Nanobody substitutions against a PqqD family protein

The target is a PqqD family protein from Sphingomonadales: MKQIANDRKITKSGNHVETLVDDEIVLMHIDSGKFFSLSETSRRMWELLGEHDTLPSLVDAMAAEYEVKRGQCEAELTSVLLDLQERTLVTVS

The starting nanobody, numbered sequentially rather than by an antibody scheme: DVQLQASGGGSVQAGGSLRLSCVASQNLSRFIILGWYRQVPGSQRERVALISRASTQYAGSVEGRFTISRDNAKNSIYLQMNNLKPEDSAVYYCRADNFNSYWGQGTQVTVSS

Co-folded model of the target and the binder:
Amino acid sequence: MKQIANDRKITKSGNHVETLVDDEIVLMHIDSGKFFSLSETSRRMWELLGEHDTLPSLVDAMAAEYEVKRGQCEAELTSVLLDLQERTLVTVS
Amino acid sequence: DVQLQASGGGSVQAGGSLRLSCVASQNLSRFIILGWYRQVPGSQRERVALISRASTQYAGSVEGRFTISRDNAKNSIYLQMNNLKPEDSAVYYCRADNFNSYWGQGTQVTVSS
Repeated sequence: MKQIANDRKITKSGNHVETLVDDEIVLMHIDSGKFFSLSETSRRMWELLGEHDTLPSLVDAMAAEYEVKRGQCEAELTSVLLDLQERTLVTVS
Repeated sequence: DVQLQASGGGSVQAGGSLRLSCVASQNLSRFIILGWYRQVPGSQRERVALISRASTQYAGSVEGRFTISRDNAKNSIYLQMNNLKPEDSAVYYCRADNFNSYWGQGTQVTVSS
């Protein structure tokens, strides 16, 4: 299982253009022109990346906002962040 | 694999009521937000009602008339629609969201004046 170390920084890569369509952020990767829609909870996570740049901090914020179990939130959030990293939409350093 | 099955649509006179149901193939506790959306042909899909462990939210046009609820034992969410108006006519979709979106196939609601 892939993981993100607690002390790594998670930031938006800058390889994208963002726009809001209804309640969703649509990201366009600059080089490929591919689109990626963020769900409502992923949109909120995306907005929080400016304030929270580690996995534990981001998990704490999301779990508190939605009143969900921390362990489940961490697992699901890790999965989506790794997908965004693979798509070069976030960097983990 | 997540599947959502929406049902309960139909035709009703203005002022009437309908109850929509949506059954998920997994425990509802997996999802952070559950909700109902609707779409009229040629328009963008609009949010109608959302439910999370923390809160419920409603579109202003349906507040006081529609109620979202959930039954975790039946893996189901519901939309009770009262005092229906012709402008409520649309295809209604259920949605589940846990950083990824999952959509039901939709159920048609038609309100005649």

Every structure and binding outcome here is a computational prediction, and none has been measured experimentally.

1. Problem: The starting nanobody is the first template, the design to beat. Its S29 in CDR1 makes a backbone hydrogen bond to target Q72. Its D97 in CDR3 hydrogen-bonds to target S39 and T41 and to the backbone of E40 and T41. What does S29->Q + D97->N do?

Solution: The pair is predicted to destabilize the complex severely, leaving no reliable binding mode, and is dropped. Asparagine keeps aspartate's size but loses its charge and trades an acceptor for a donor, which may suit this site poorly. Q29 could also contribute.

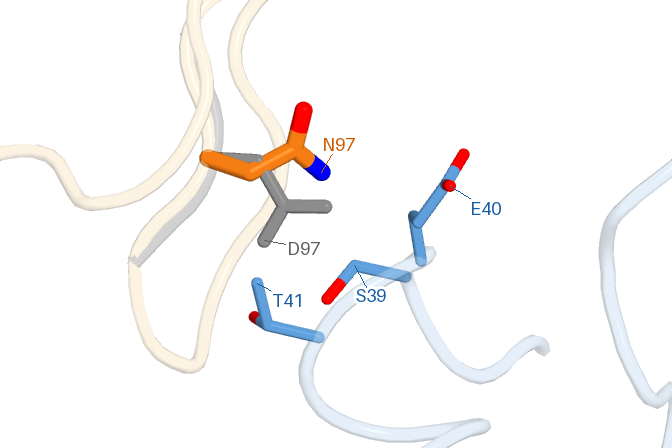
D97->N overlaid on the template's pose near S39, E40 and T41, with the old side chain gray, the new one orange and target residues blue. In every panel, a dashed line is a polar contact in that particular model; a bond that most other predictions lack is treated as absent in the text.

2. Problem: Binder I32 in CDR1 rests against target T41 and Y66, while N98 in CDR3 only grazes target T41 and E76. How does I32->L + N98->T fare?

Solution: Predicted affinity is essentially unchanged, so the template stays. L32 keeps both partners and adds target V68, and T98 remains peripheral. Small shifts elsewhere include new bonds from binder Y37 and R95 to target E40. Leucine probably serves the same hydrophobic role as isoleucine.

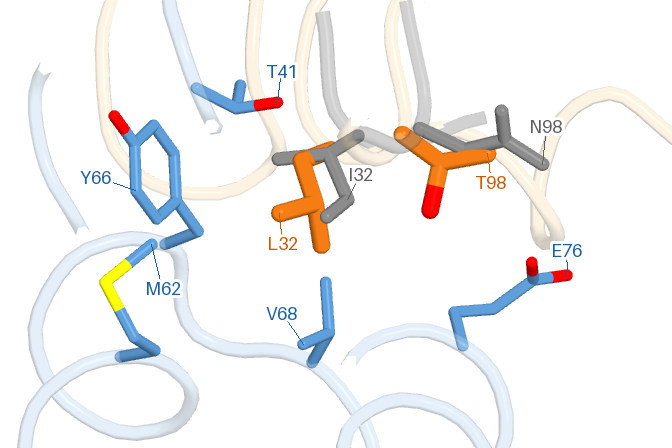
I32->L + N98->T with target T41, M62, Y66, V68 and E76.

3. Problem: Near D97 and its hydrogen bonds, binder F99 lies against target T41, S42, M62, E76, L77 and V80, and its backbone bonds to S39, T41 and S42. What follows from D97->F + F99->R?

Solution: A large loss is predicted, with no dependable placement of the binder, and neither substitution is kept. Phenylalanine cannot reproduce aspartate's side-chain hydrogen bonds, and arginine brings charge into a largely hydrophobic pocket. Either mismatch might be enough.

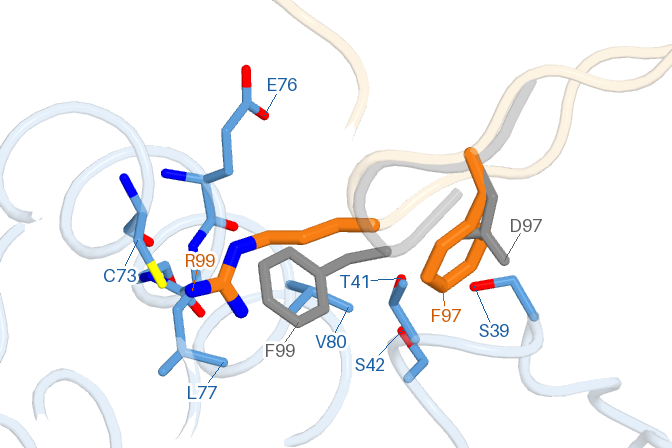
D97->F + F99->R overlaid on the template's pose near target S39, T41, S42, E76, L77 and V80.

4. Problem: Binder I33 in CDR1 contacts target E40, T41 and Y66, and A54 in CDR2 contacts target Y66 and E67. What is the effect of I33->K + A54->L?

Solution: Predicted affinity decreases sharply, the docking becomes uncertain, and the template stands. Although target E40 offers an opposite charge, lysine may fit badly against T41 and the Y66 ring. Leucine may also be too bulky at 54.

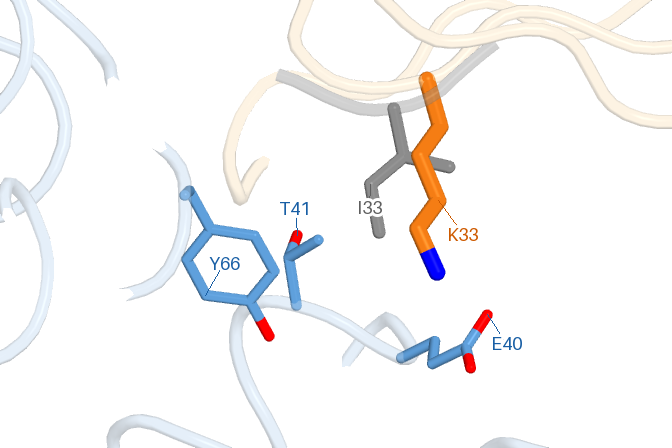
I33->K with target E40, T41 and Y66.

5. Problem: Binder D97 hydrogen-bonds along target S39 to T41, at the start of a helix. What happens with D97->S alone?

Solution: This substitution is predicted to destabilize the complex greatly and is discarded. No credible binding mode remains, and here the effect belongs to position 97 alone. Backbone NH groups at the start of a helix favor a negatively charged acceptor, and serine is probably too short and too weak a partner.

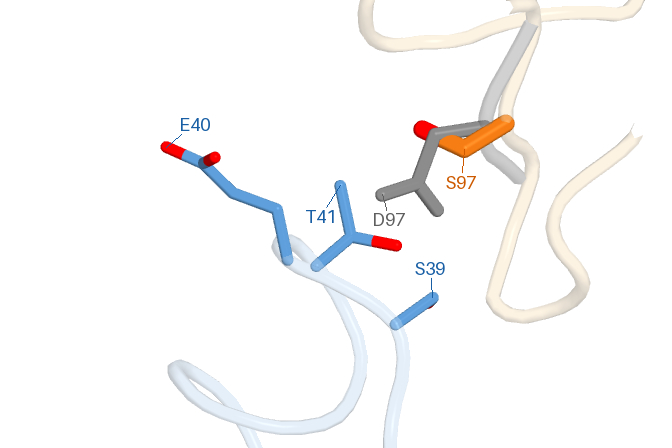
D97->S overlaid on the template's pose near target S39, E40 and T41.

6. Problem: The ring of binder F99 sits in the pocket that includes target M62, L77 and V80. How does F99->V compare?

Solution: The predicted loss is large, the binder has no well-defined position, and F99 stays. Hydrophobic character alone is evidently insufficient. Valine probably leaves much of the pocket empty, and its branching may disturb the backbone bonds to the target.

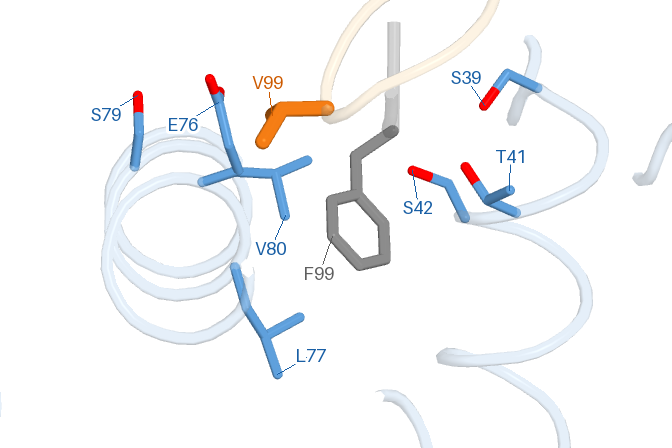
F99->V overlaid on the template's pose near target T41, S42, E76, L77 and V80.

7. Problem: Binder S52 and Q57 in CDR2 have no lasting contact with the target. What does S52->T + Q57->E do?

Solution: Predicted affinity holds about level, and the template is retained. Neither new residue engages the target, which likely explains why even an added charge matters little. Binder F99 picks up target C73 without an evident benefit.

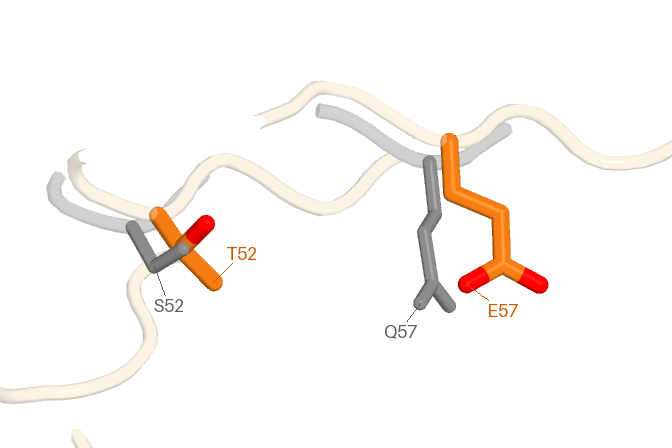
S52->T + Q57->E, with no target residue near enough to be shown.

8. Problem: Binder R53 in CDR2 lies against target E67 and V68 and hydrogen-bonds to the E67 backbone. Binder D97 bonds to target S39 through T41. What comes of R53->A + D97->N?

Solution: Predicted affinity falls steeply, no trustworthy pose emerges, and the pair is set aside. Alanine lacks arginine's reach and donor groups. However, N97 also appears in step 1 with a similar result, so this says little about R53 itself.

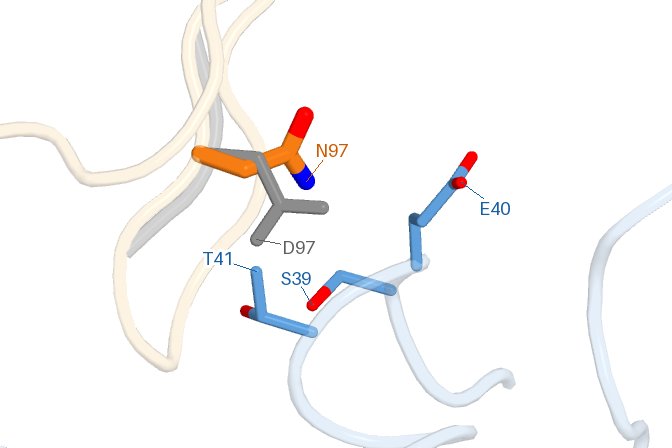
D97->N overlaid on the template's pose near target S39, E40 and T41.

9. Problem: Binder N100 in CDR3 just brushes target S39, one of the hydrogen-bond partners of D97. How does D97->H + N100->A fare?

Solution: The substitutions are predicted to destabilize the complex heavily, leaving its arrangement unresolved, and are not kept. N100 has little contact to lose, so suspicion falls on H97, whose larger, mostly neutral ring is unlikely to mimic a carboxylate.

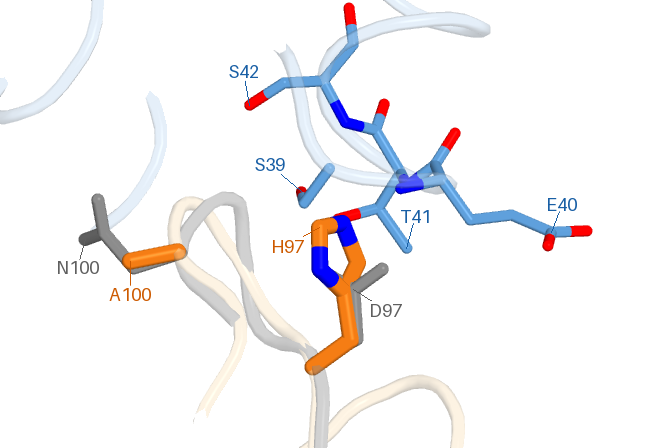
D97->H + N100->A overlaid on the template's pose near target S39, E40, T41 and S42.

10. Problem: Binder S29 bonds through its backbone to target Q72, and A54 touches target Y66 and E67. What is the result of S29->N + A54->P?

Solution: Predicted affinity decreases, though the binder still docks, and the template stays. N29 no longer holds Q72, P54 touches only E67, and binder I33 loses target Y66. Binder F99 trades target S42 for C73. A looser hold around Y66 and Q72 may explain the loss, but it cannot be assigned to either substitution.

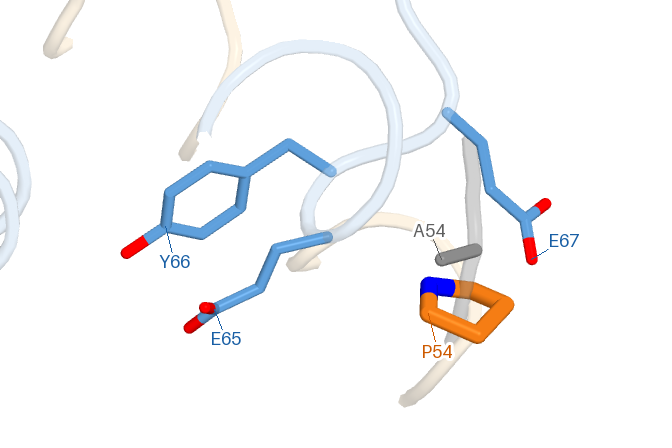
A54->P with target E65, Y66 and E67.

11. Problem: Binder R53 contacts target E67 and V68, while N98 lightly touches target T41 and E76. What does R53->L + N98->D do?

Solution: A large predicted loss, with no convincing binding mode, rules the pair out. Leucine cannot make arginine's hydrogen bond to the E67 backbone, and D98 would put a negative charge near target E76. Both are plausible costs on this acidic surface.

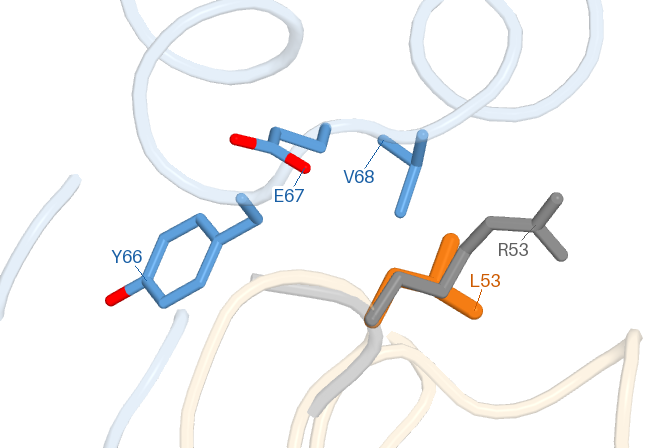
R53->L overlaid on the template's pose near target Y66, E67 and V68.

12. Problem: Binder S101 in CDR3 makes only glancing contact with target E24 and S39. What happens with S101->G?

Solution: The substitution is predicted to stabilize the complex, and this variant becomes the template. G101 merely skims S39. Elsewhere, binder framework residue Q44 gains a hydrogen bond to the backbone of target D22, and F99 exchanges target S42 for C73. The local contacts do not explain the gain, although glycine's flexibility may help CDR3 settle.

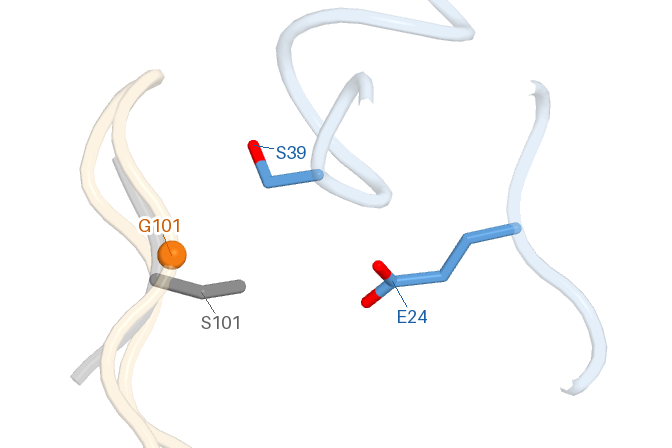
S101->G with target E24 and S39.

13. Problem: In the current template, binder R53 rests on target E67 and binder N98 on target E76. How does R53->F + N98->D compare?

Solution: Predicted affinity drops drastically, the pose is undetermined, and the template is unchanged. As in step 11, the binder loses a positive charge near E67 and gains a negative one near E76. Poorer charge complementarity is a likely cause, but neither step separates the two positions.

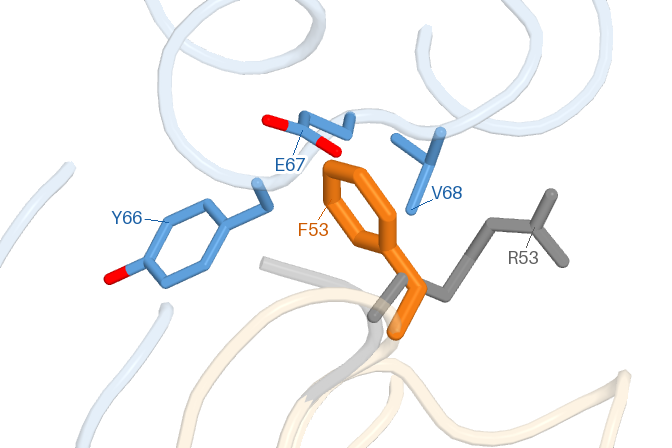
R53->F overlaid on the template's pose near target Y66, E67 and V68.

14. Problem: Binder D97 still bonds to target S39 through T41, and F99 contacts target T41, M62, C73, E76, L77 and V80. What follows from D97->E + F99->L?

Solution: The pair is predicted to destabilize the complex profoundly and is dropped, as the binder cannot be placed with confidence. Both substitutions preserve chemical class, so shape probably matters. Glutamate may overshoot the hydrogen-bond site, and leucine may fill the pocket less well than a flat ring.

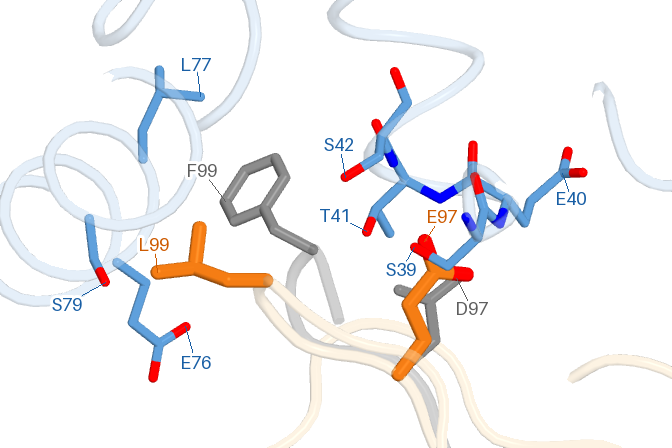
D97->E + F99->L overlaid on the template's pose near target S39, E40, T41, S42, E76 and L77.

15. Problem: Binder I33 touches target E40, T41 and Y66, and A54 now touches only target E67. What is the effect of I33->V + A54->V?

Solution: Predicted affinity increases, and both substitutions enter the template. V33 keeps T41 and Y66 but releases E40, while V54 stays on E67. Binder L50 now meets target E40, binder Y37 hydrogen-bonds to target E24, and binder R45 forms a salt bridge with target D22. The pair may let the framework sit closer to these acidic residues, though neither valine can be credited alone.

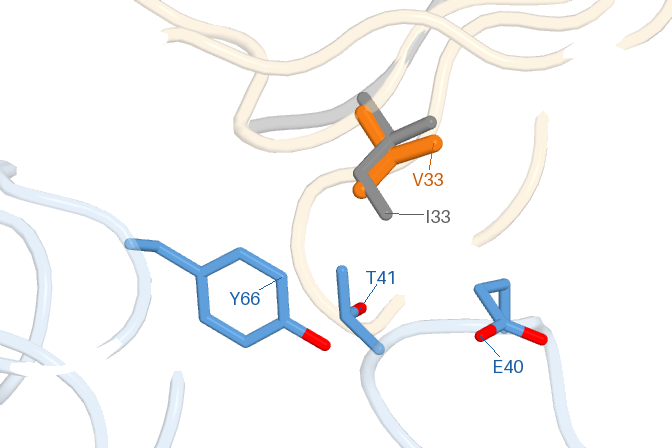
I33->V with target E40, T41 and Y66.

16. Problem: Binder N98 now hydrogen-bonds to target E76, and D97 keeps its bonds to target S39 through T41. What does D97->E + N98->S do?

Solution: The predicted loss is large, no reliable pose is found, and the template stands. E97 recurs from step 14, this time with F99 intact, which strengthens the inference that length matters as well as charge. The shorter S98 may also lose the bond to E76.

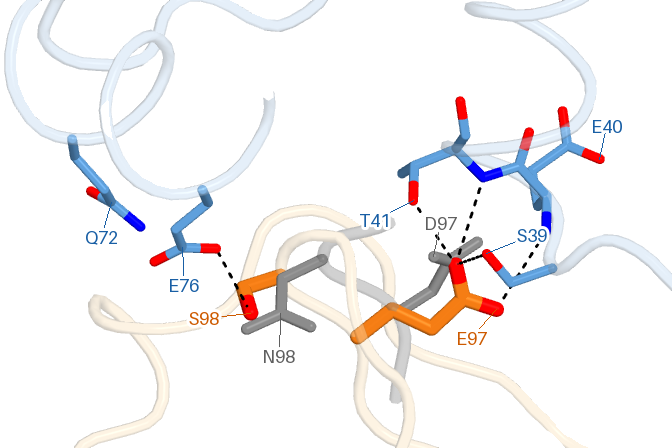
D97->E + N98->S with target S39, E40, T41, Q72 and E76.

17. Problem: Binder V54 lies against target E67, and N100 has only faint contact with target S39 and E76. How does V54->P + N100->H fare?

Solution: A predicted gain carries both substitutions forward. P54 contacts target Y66 as well as E67, and binder F99 regains target S42. H100 lies against target F36, S79 and V80 and hydrogen-bonds to D83. Its ring offers both packing surface and a polar nitrogen, making it a plausible contributor, though it is not tested alone. Proline at 54 also appears in the loss at step 10, so its effect may depend on the accompanying residues.

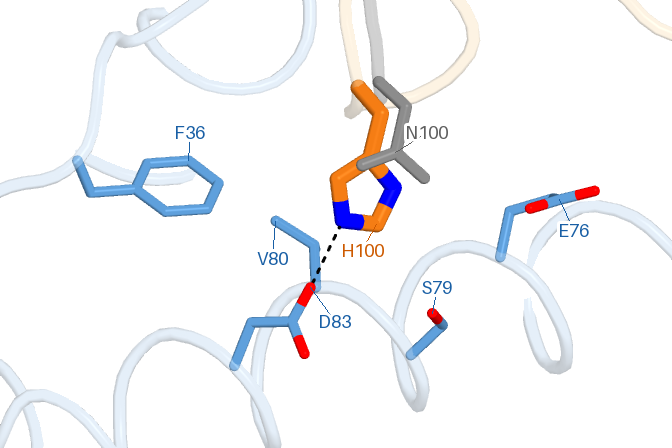
N100->H with target F36, E76, S79, V80 and D83.

The best design combines I33->V + A54->P + N100->H + S101->G. It has a confidently modelled interface and a large predicted gain over the start.

Its sequence is: DVQLQASGGGSVQAGGSLRLSCVASQNLSRFIVLGWYRQVPGSQRERVALISRPSTQYAGSVEGRFTISRDNAKNSIYLQMNNLKPEDSAVYYCRADNFHGYWGQGTQVTVSS

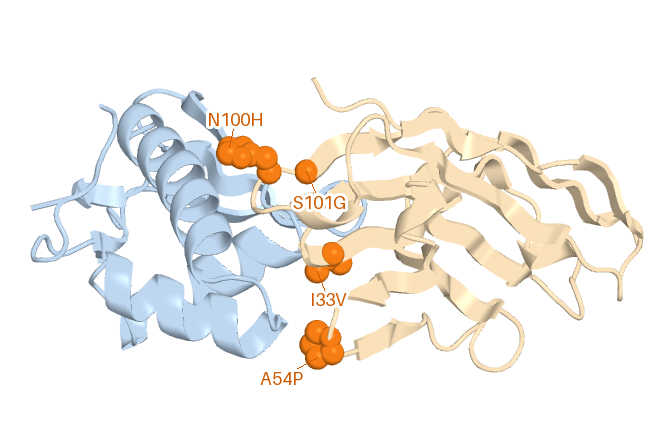
The final complex, with the target pale blue, the binder pale orange and the side chains that differ from the start as orange spheres.

Against this target, the predictions favor an interface anchored by binder D97 and F99. Position 97 calls for a short carboxylate facing target S39 to T41. Position 99 calls for an aromatic ring in the pocket lined by target M45, M62, C73, L77 and V80. Every variant that replaces either has a large predicted loss, with serine at 97 and valine at 99 each sufficient alone.

Around these anchors, the predictions favor glycine at binder position 101, histidine at 100 reaching target F36 and D83, and a neutral polar residue at 98 beside target E76. Aliphatic residues at 32 and 33 cover target T41 and Y66, with a compact residue at 54 beside target E67. Binder R45, R47 and R95 pair with target D22, E40 and E24, although no step tests them.

On the weaker evidence of paired substitutions, the predictions also argue against lysine at binder position 33, leucine at 54, aspartate at 98, and replacing S29 or R53.